An arginine, set between a glutamate and a methionine on a loop, stands out beside a largely hydrophobic patch of the target, a DUF2141 domain-containing protein from Flavobacteriaceae. The binder directed at this site is a nanobody (VHH). All complexes described here are computed models, and the outcomes are predictions drawn from them, not measurements.

Target sequence: MKTLVLFIALAAINLITQAQETKGVTITVTVPNISSTEGSILFGLYDENTFMKAAPIQSAKGEIVNGVAKITFANVVNGEYGITCFHDVNNNERMDFEENGMPKENYGVSNNSMNYGPPIWSDAKFTVGSEDIALEIRL

Starting nanobody sequence: QLQLVESGGGLVQAGGSLRLSCTASGSTGDMGWFRQGPGKEREFVAVIYSSDGSTYYVDSVKGRFTISRDNAKNTLYLQMNSLKSEDTAVYYCAAWAFRYNIFPSYWGKGTRVTVSS

The predicted pose of the binder on its target:
Amino acid sequence: MKTLVLFIALAAINLITQAQETKGVTITVTVPNISSTEGSILFGLYDENTFMKAAPIQSAKGEIVNGVAKITFANVVNGEYGITCFHDVNNNERMDFEENGMPKENYGVSNNSMNYGPPIWSDAKFTVGSEDIALEIRL
Amino acid sequence: QLQLVESGGGLVQAGGSLRLSCTASGSTGDMGWFRQGPGKEREFVAVIYSSDGSTYYVDSVKGRFTISRDNAKNTLYLQMNSLKSEDTAVYYCAAWAFRYNIFPSYWGKGTRVTVSS
Repeated sequence: MKTLVLFIALAAINLITQAQETKGVTITVTVPNISSTEGSILFGLYDENTFMKAAPIQSAKGEIVNGVAKITFANVVNGEYGITCFHDVNNNERMDFEENGMPKENYGVSNNSMNYGPPIWSDAKFTVGSEDIALEIRL
Repeated sequence: QLQLVESGGGLVQAGGSLRLSCTASGSTGDMGWFRQGPGKEREFVAVIYSSDGSTYYVDSVKGRFTISRDNAKNTLYLQMNSLKSEDTAVYYCAAWAFRYNIFPSYWGKGTRVTVSS
């Protein structure tokens, strides 16, 4: 009885250890100082091959609570990533456009680069290692 | 890799009409048209949303241009009526891989439209 329980516990520990090695880490993203209570913040997590080029690896929708939106991306393996987000004010889950072709809704990018024009991978990228990450993105 | 191929551009008299086509090599999300006039930045023209087929146009073309889509053929259209000289541009087909993408993910090489007086 005790020997069987010990074997089961050792097997469970091994499964947890292996799952943890392949699990990856959690990225927490906070968007502060949102002036409107309307809509939500839409987030995309990208790698080099997808950033500004394709669908995100993961996406998330953040509700605005007291001027802040906060989301997580779970199970992110080691690598380099970039995040974009935008304030979807009217909850249509898409970017709206100005007449000059620019995005109408405010948007942000990881590392909060101050470049004009579309986000650039070299400015936005950050490294995911073995520890959870917390990021702040300003719109 | 998604490819977008435009066709239907050409020379047309003011007040005339043209129909542009854009064939996608596979399934796409939202699709749209942009244009770049001589010495100008690329600007938005129209979009058709894949979720509900709703459309949105820049004011300067509203009532004259109609965006439409043939889902079975992966083909986007732009019907351009009552053309003006300021409509002279290279017209680009664009597609979003995903609706949370801020900018289009895919671009065609463009088709030239010249409107003469």

Numbering runs sequentially along each chain and follows no antibody scheme. The starting binder meets the target mainly through its third complementarity-determining loop (CDR3), with further contacts from CDR2 and the nearby framework. Each variant is compared with the parent, the best design up to that point.

The first variant, Y100I, replaces a CDR3 tyrosine that packs against target L42 and S59. Predicted affinity falls, and the parent is kept. The variant has no reliably modelled binding mode, so its contacts are unknown. A flat aromatic ring may cover these target strands better than a shorter, branched side chain can.

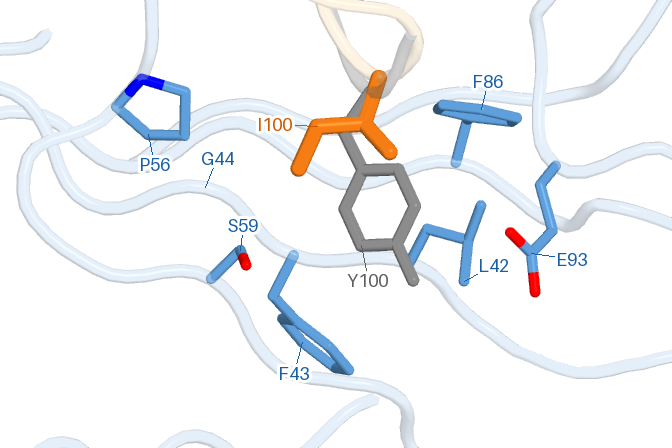
Y100I near target L42, F43, P56 and S59, with the old side chain in gray, the new one in orange and target residues in blue. Throughout, dashed lines are the polar contacts of just the one model drawn; some don't hold up in repeat predictions, and the text doesn't count them.

In CDR2, S51A alters a serine that forms a hydrogen bond with target R94, the loop arginine. Predicted affinity is essentially unchanged, and the substitution is not carried forward. The alanine makes no lasting contact with the target, which suggests that the hydrogen bond contributes little, perhaps because water can satisfy the same groups.

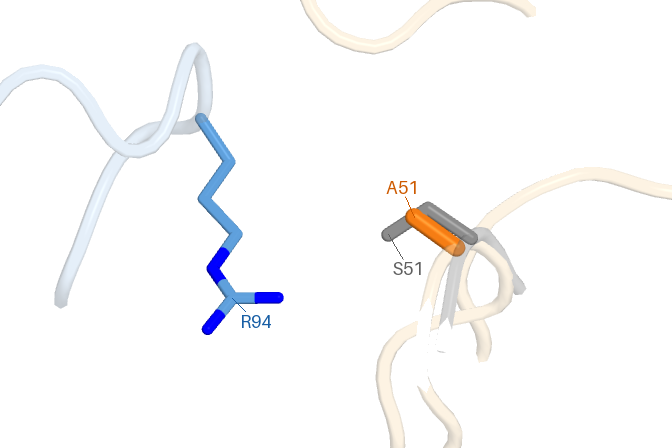
Binder substitution S51A beside target R94.

Y106P lies at the end of CDR3, where the tyrosine only grazes target K53 and A54. Predicted affinity rises, and this variant becomes the parent. The proline itself has only a marginal contact with target K53, but the binder shifts on the target. Binder F44 moves from target F97 to E99 and N100, binder Y56 comes to rest on target E99, and binder Y49 and S51 lose their contacts with target R94. Because proline restricts the backbone, the gain plausibly comes from how the loop is held and presented.

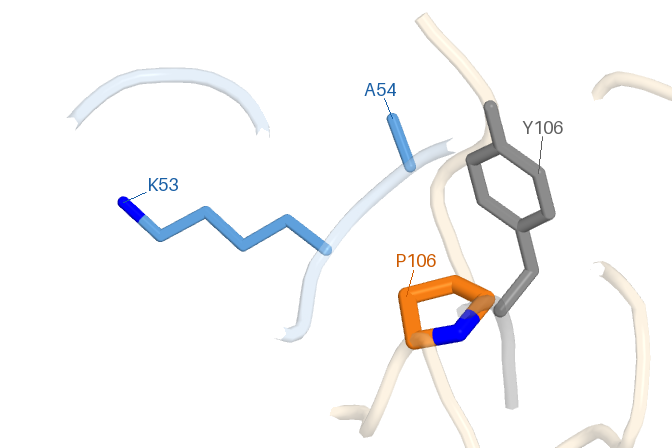
Binder substitution Y106P with target K53 and A54.

I102P changes a CDR3 isoleucine that sits among target M52, T84, F86, M95, Y107 and P119. Predicted affinity falls sharply, so the isoleucine stays. No dependable placement emerges for this variant. The surrounding target residues form a mostly nonpolar pocket, and proline probably reaches too short a distance into it, while possibly also distorting the loop.

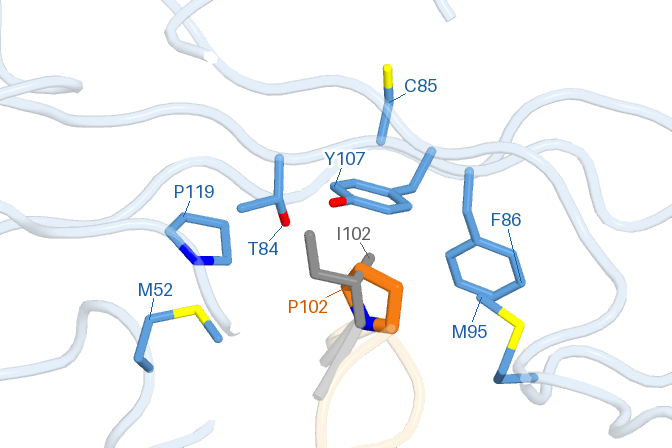
Binder substitution I102P among target M52, T84, F86, M95, Y107 and P119.

The next substitution is R99P. The binder arginine forms a salt bridge with target E93, hydrogen-bonds to that residue's backbone and lies against target R94, while its own backbone bonds to that of target M95. The result is a rise in predicted affinity, and R99P joins Y106P in the parent. Proline keeps the packing on target R94 and the backbone bond to M95 but gives up the interactions with E93. A stiffer loop may be worth more than the salt bridge, and removing a positive charge next to target R94 may also help.

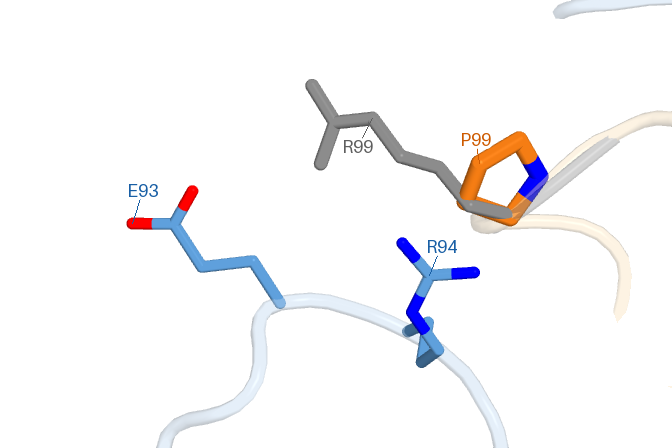
Binder substitution R99P next to target E93 and R94.

At the same position, P99M exchanges the proline, with its packing on target R94 and backbone bond to target M95, for a flexible side chain. Predicted affinity falls, and proline is retained. Methionine makes the same contacts, so these do not explain the difference. Since it is also uncharged, the comparison suggests that proline offers something beyond neutrality, most likely backbone restraint.

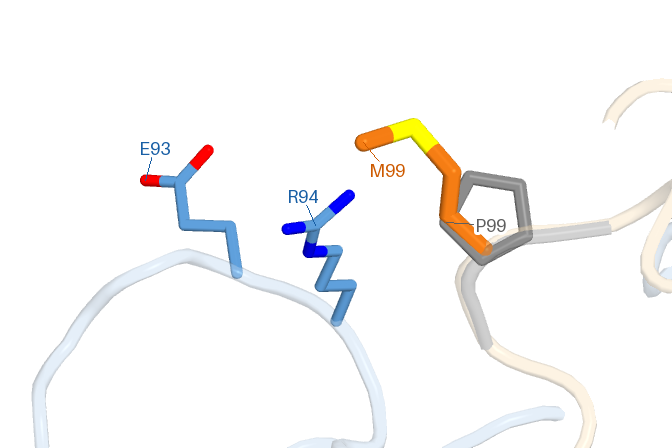
Binder substitution P99M next to target E93 and R94.

Y56K places a lysine at the edge of CDR2, where the tyrosine rests on target E99. There is no appreciable change in predicted affinity, and the parent keeps its tyrosine. The lysine still packs on target E99 and adds a salt bridge to it. The cost of desolvating the charges and ordering a long side chain may cancel the attraction.

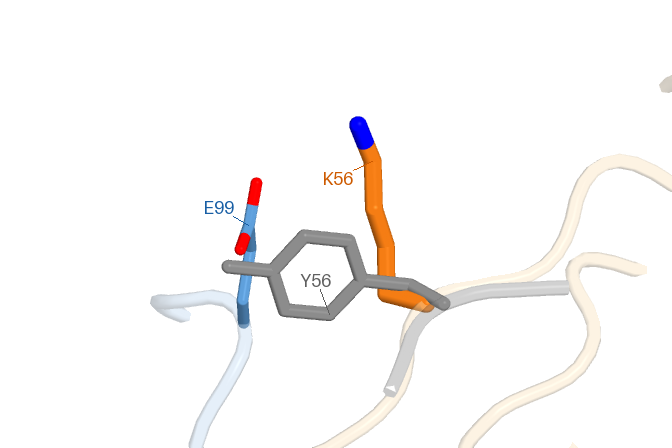
Binder substitution Y56K beside target E99.

Y49H modifies another binder tyrosine in the CDR2 region, one that now only brushes target E99. Predicted affinity rises, and the histidine is carried forward with the two prolines. It has no persistent contact with the target, so the contacts leave the gain unexplained. A smaller ring may simply be easier to accommodate at the margin of the interface.

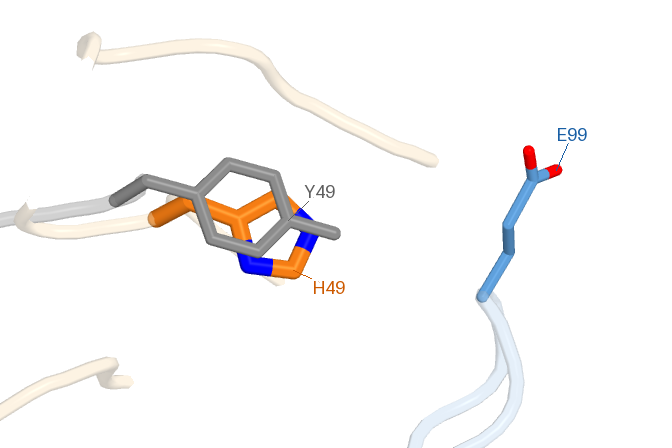
Binder substitution Y49H shown with target E99.

Back in CDR3, N101I replaces an asparagine that packs against target Y46 and hydrogen-bonds to it and to the backbone of target A54. A large fall in predicted affinity follows, and the parent stands. The isoleucine makes only glancing contact with target M95, and the binder is repositioned. Binder W96 leaves target G101 and binder P99 loses target R94 and M95, while binder F44 picks up target G101 and binder H49 engages target R94. The asparagine's hydrogen bonds, which a hydrocarbon side chain cannot make, appear to hold the loop in register.

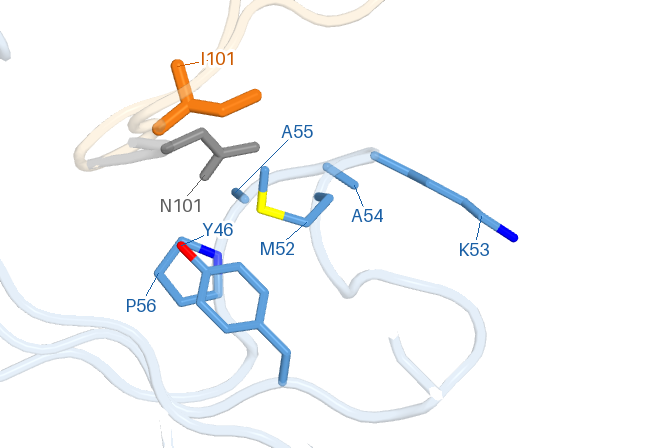
Binder substitution N101I with target Y46 and the loop from M52 to P56.

P106E puts a glutamate in place of the binder proline that lightly touches target K53. Predicted affinity falls steeply, and the substitution is discarded. The complex cannot be modelled with confidence, so there is no evidence that the glutamate pairs with the lysine. With proline favored over both tyrosine and glutamate, this position seems to act through loop shape more than through direct contact.

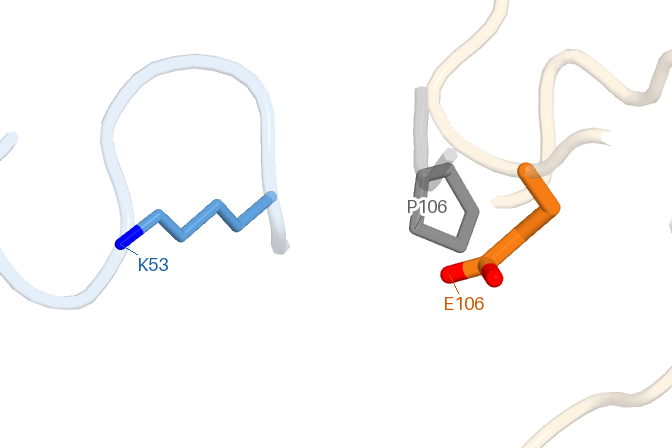
Binder substitution P106E beside target K53.

Y100W enlarges the binder ring that, in the current parent, lies across target L42, F43, P56 and S59. Predicted affinity stays about level, and tyrosine remains. Tryptophan covers the same residues and adds a hydrogen bond to the backbone of target F43, while binder Q1 gains one to the backbone of target N49. These additions bring no evident benefit. Taken with Y100I, the result suggests that an aromatic face is what matters here and that either ring supplies it.

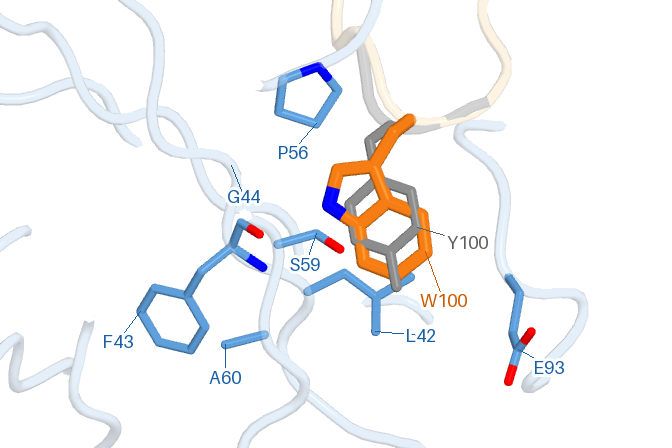
Binder substitution Y100W near target L42, F43, P56 and S59.

I102P is then made again, this time in a parent that also carries R99P and Y49H. The isoleucine still contacts target M52, T84, F86, M95, Y107 and P119. Predicted affinity falls, and the parent is unchanged. In this background the variant can be modelled, and the proline reaches only target T84 and Y107. Binder F103 gains contact with target M52, but binder S105 loses its hydrogen bond to that residue's backbone and its packing on target K53. This supports the inference that proline underfills the pocket and disturbs the neighboring stretch of the loop.

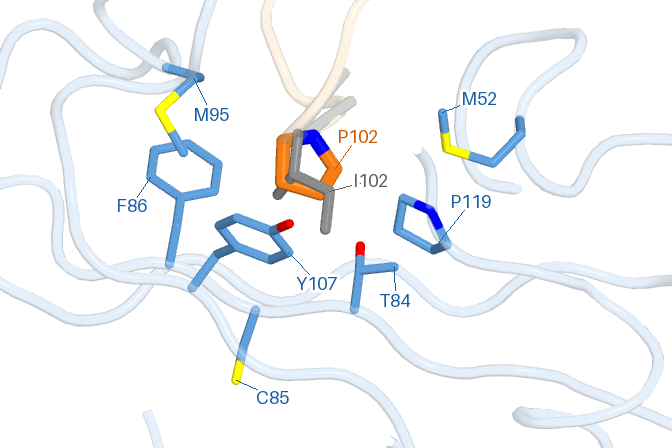
Binder substitution I102P with target M52, T84, F86, M95, Y107 and P119 around it.

N101Q lengthens by one methylene the binder side chain that bonds to target Y46 and the backbone of target A54. Predicted affinity falls markedly, and asparagine is kept. Although glutamine has the same amide group, it loses these bonds and merely skims target M95. The binder shifts much as it does with N101I: its W96 parts from target G101 and its P99 from target R94 and M95, while its F44 meets target G101 and its H49 and S51 meet target R94. Polarity alone therefore seems insufficient, and the site probably requires an amide at the reach of asparagine.

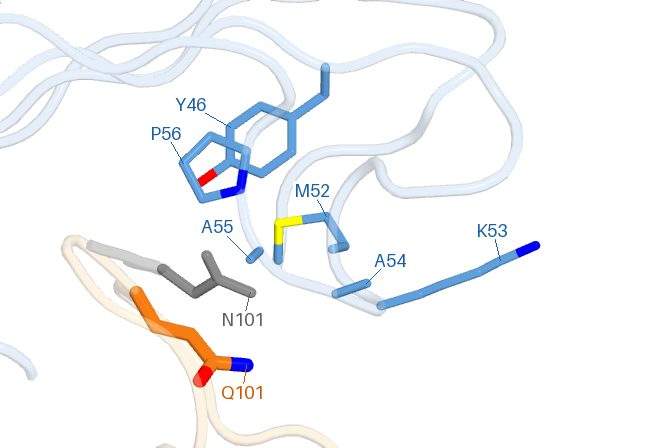
Binder substitution N101Q with target Y46 and the loop from M52 to P56.

S105K affects a serine late in CDR3 that hydrogen-bonds to the backbone of target M52 and nestles against target M52 and K53. The fall in predicted affinity is large, and the serine stays. Modelling yields no trustworthy complex, so the cause can only be inferred. Lysine is unlikely to reproduce such a close hydrogen bond, and it would bring bulk and positive charge next to target K53.

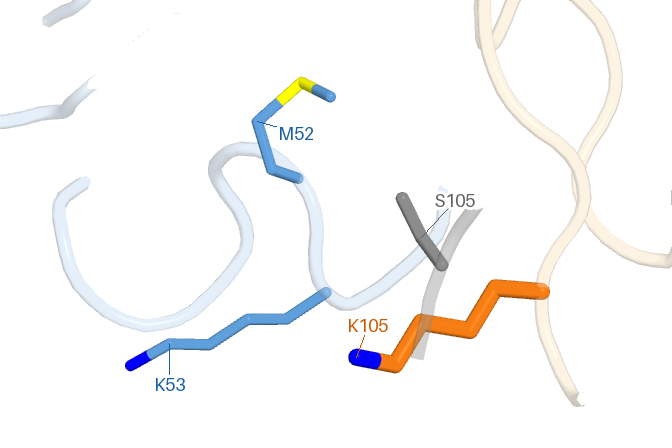
Binder substitution S105K against target M52 and K53.

I102Y introduces an aromatic ring where the binder isoleucine packs among target M52, T84, F86, M95, Y107 and P119. Predicted affinity falls far below that of the parent, which is retained. The variant settles into no reliable arrangement on the target. Tyrosine is probably too large for the pocket, and its hydroxyl may be costly to bury. Together with the proline variants, this points to a pocket that is selective for size and shape.

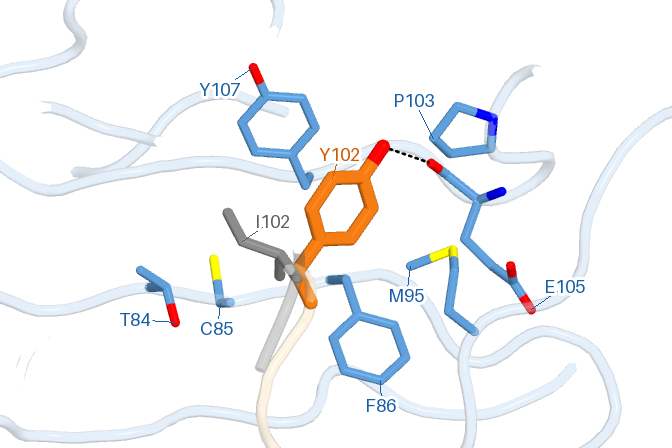
Binder substitution I102Y among target T84, F86, M95, P103 and Y107.

The best design overall carries Y49H, R99P and Y106P. Its predicted affinity is far higher than that of the starting nanobody, although its interface is modelled with only moderate confidence.

Final nanobody sequence: QLQLVESGGGLVQAGGSLRLSCTASGSTGDMGWFRQGPGKEREFVAVIHSSDGSTYYVDSVKGRFTISRDNAKNTLYLQMNSLKSEDTAVYYCAAWAFPYNIFPSPWGKGTRVTVSS

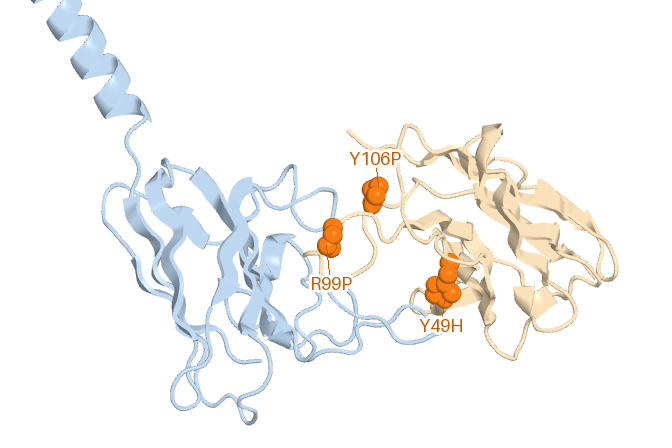
The whole final complex, with the target in pale blue, the binder in pale orange and the side chains that differ from the start as orange spheres.

For this target, the predictions favor an interface carried by CDR3. They call for an aromatic ring, tyrosine or tryptophan, at binder position 100, lying over target L42, F43, P56 and S59. At binder position 101 they prefer asparagine, bonded to target Y46 and the A54 backbone, and at 102 a medium-sized aliphatic residue, isoleucine, in the pocket around target F86, M95 and Y107. A small hydrogen-bonding serine suits binder position 105, against target M52 and K53. Binder W96, F98 and F103 add aromatic packing around this core, and binder F44 and Y56 lie on the target loop at E99 and N100, although of these only Y56 is varied.

The predictions also favor proline at binder positions 99 and 106, where it probably steadies the loop, and histidine over tyrosine at 49, for reasons the contacts do not reveal. They disfavor isoleucine at binder position 100, a longer or nonpolar side chain at 101, proline or tyrosine at 102, lysine at 105 and glutamate at 106. Peripheral polar contacts, such as a hydrogen bond to target R94 or a salt bridge to target E99, make little difference to predicted affinity, which appears to depend more on the shape of CDR3 and the close fit of its side chains.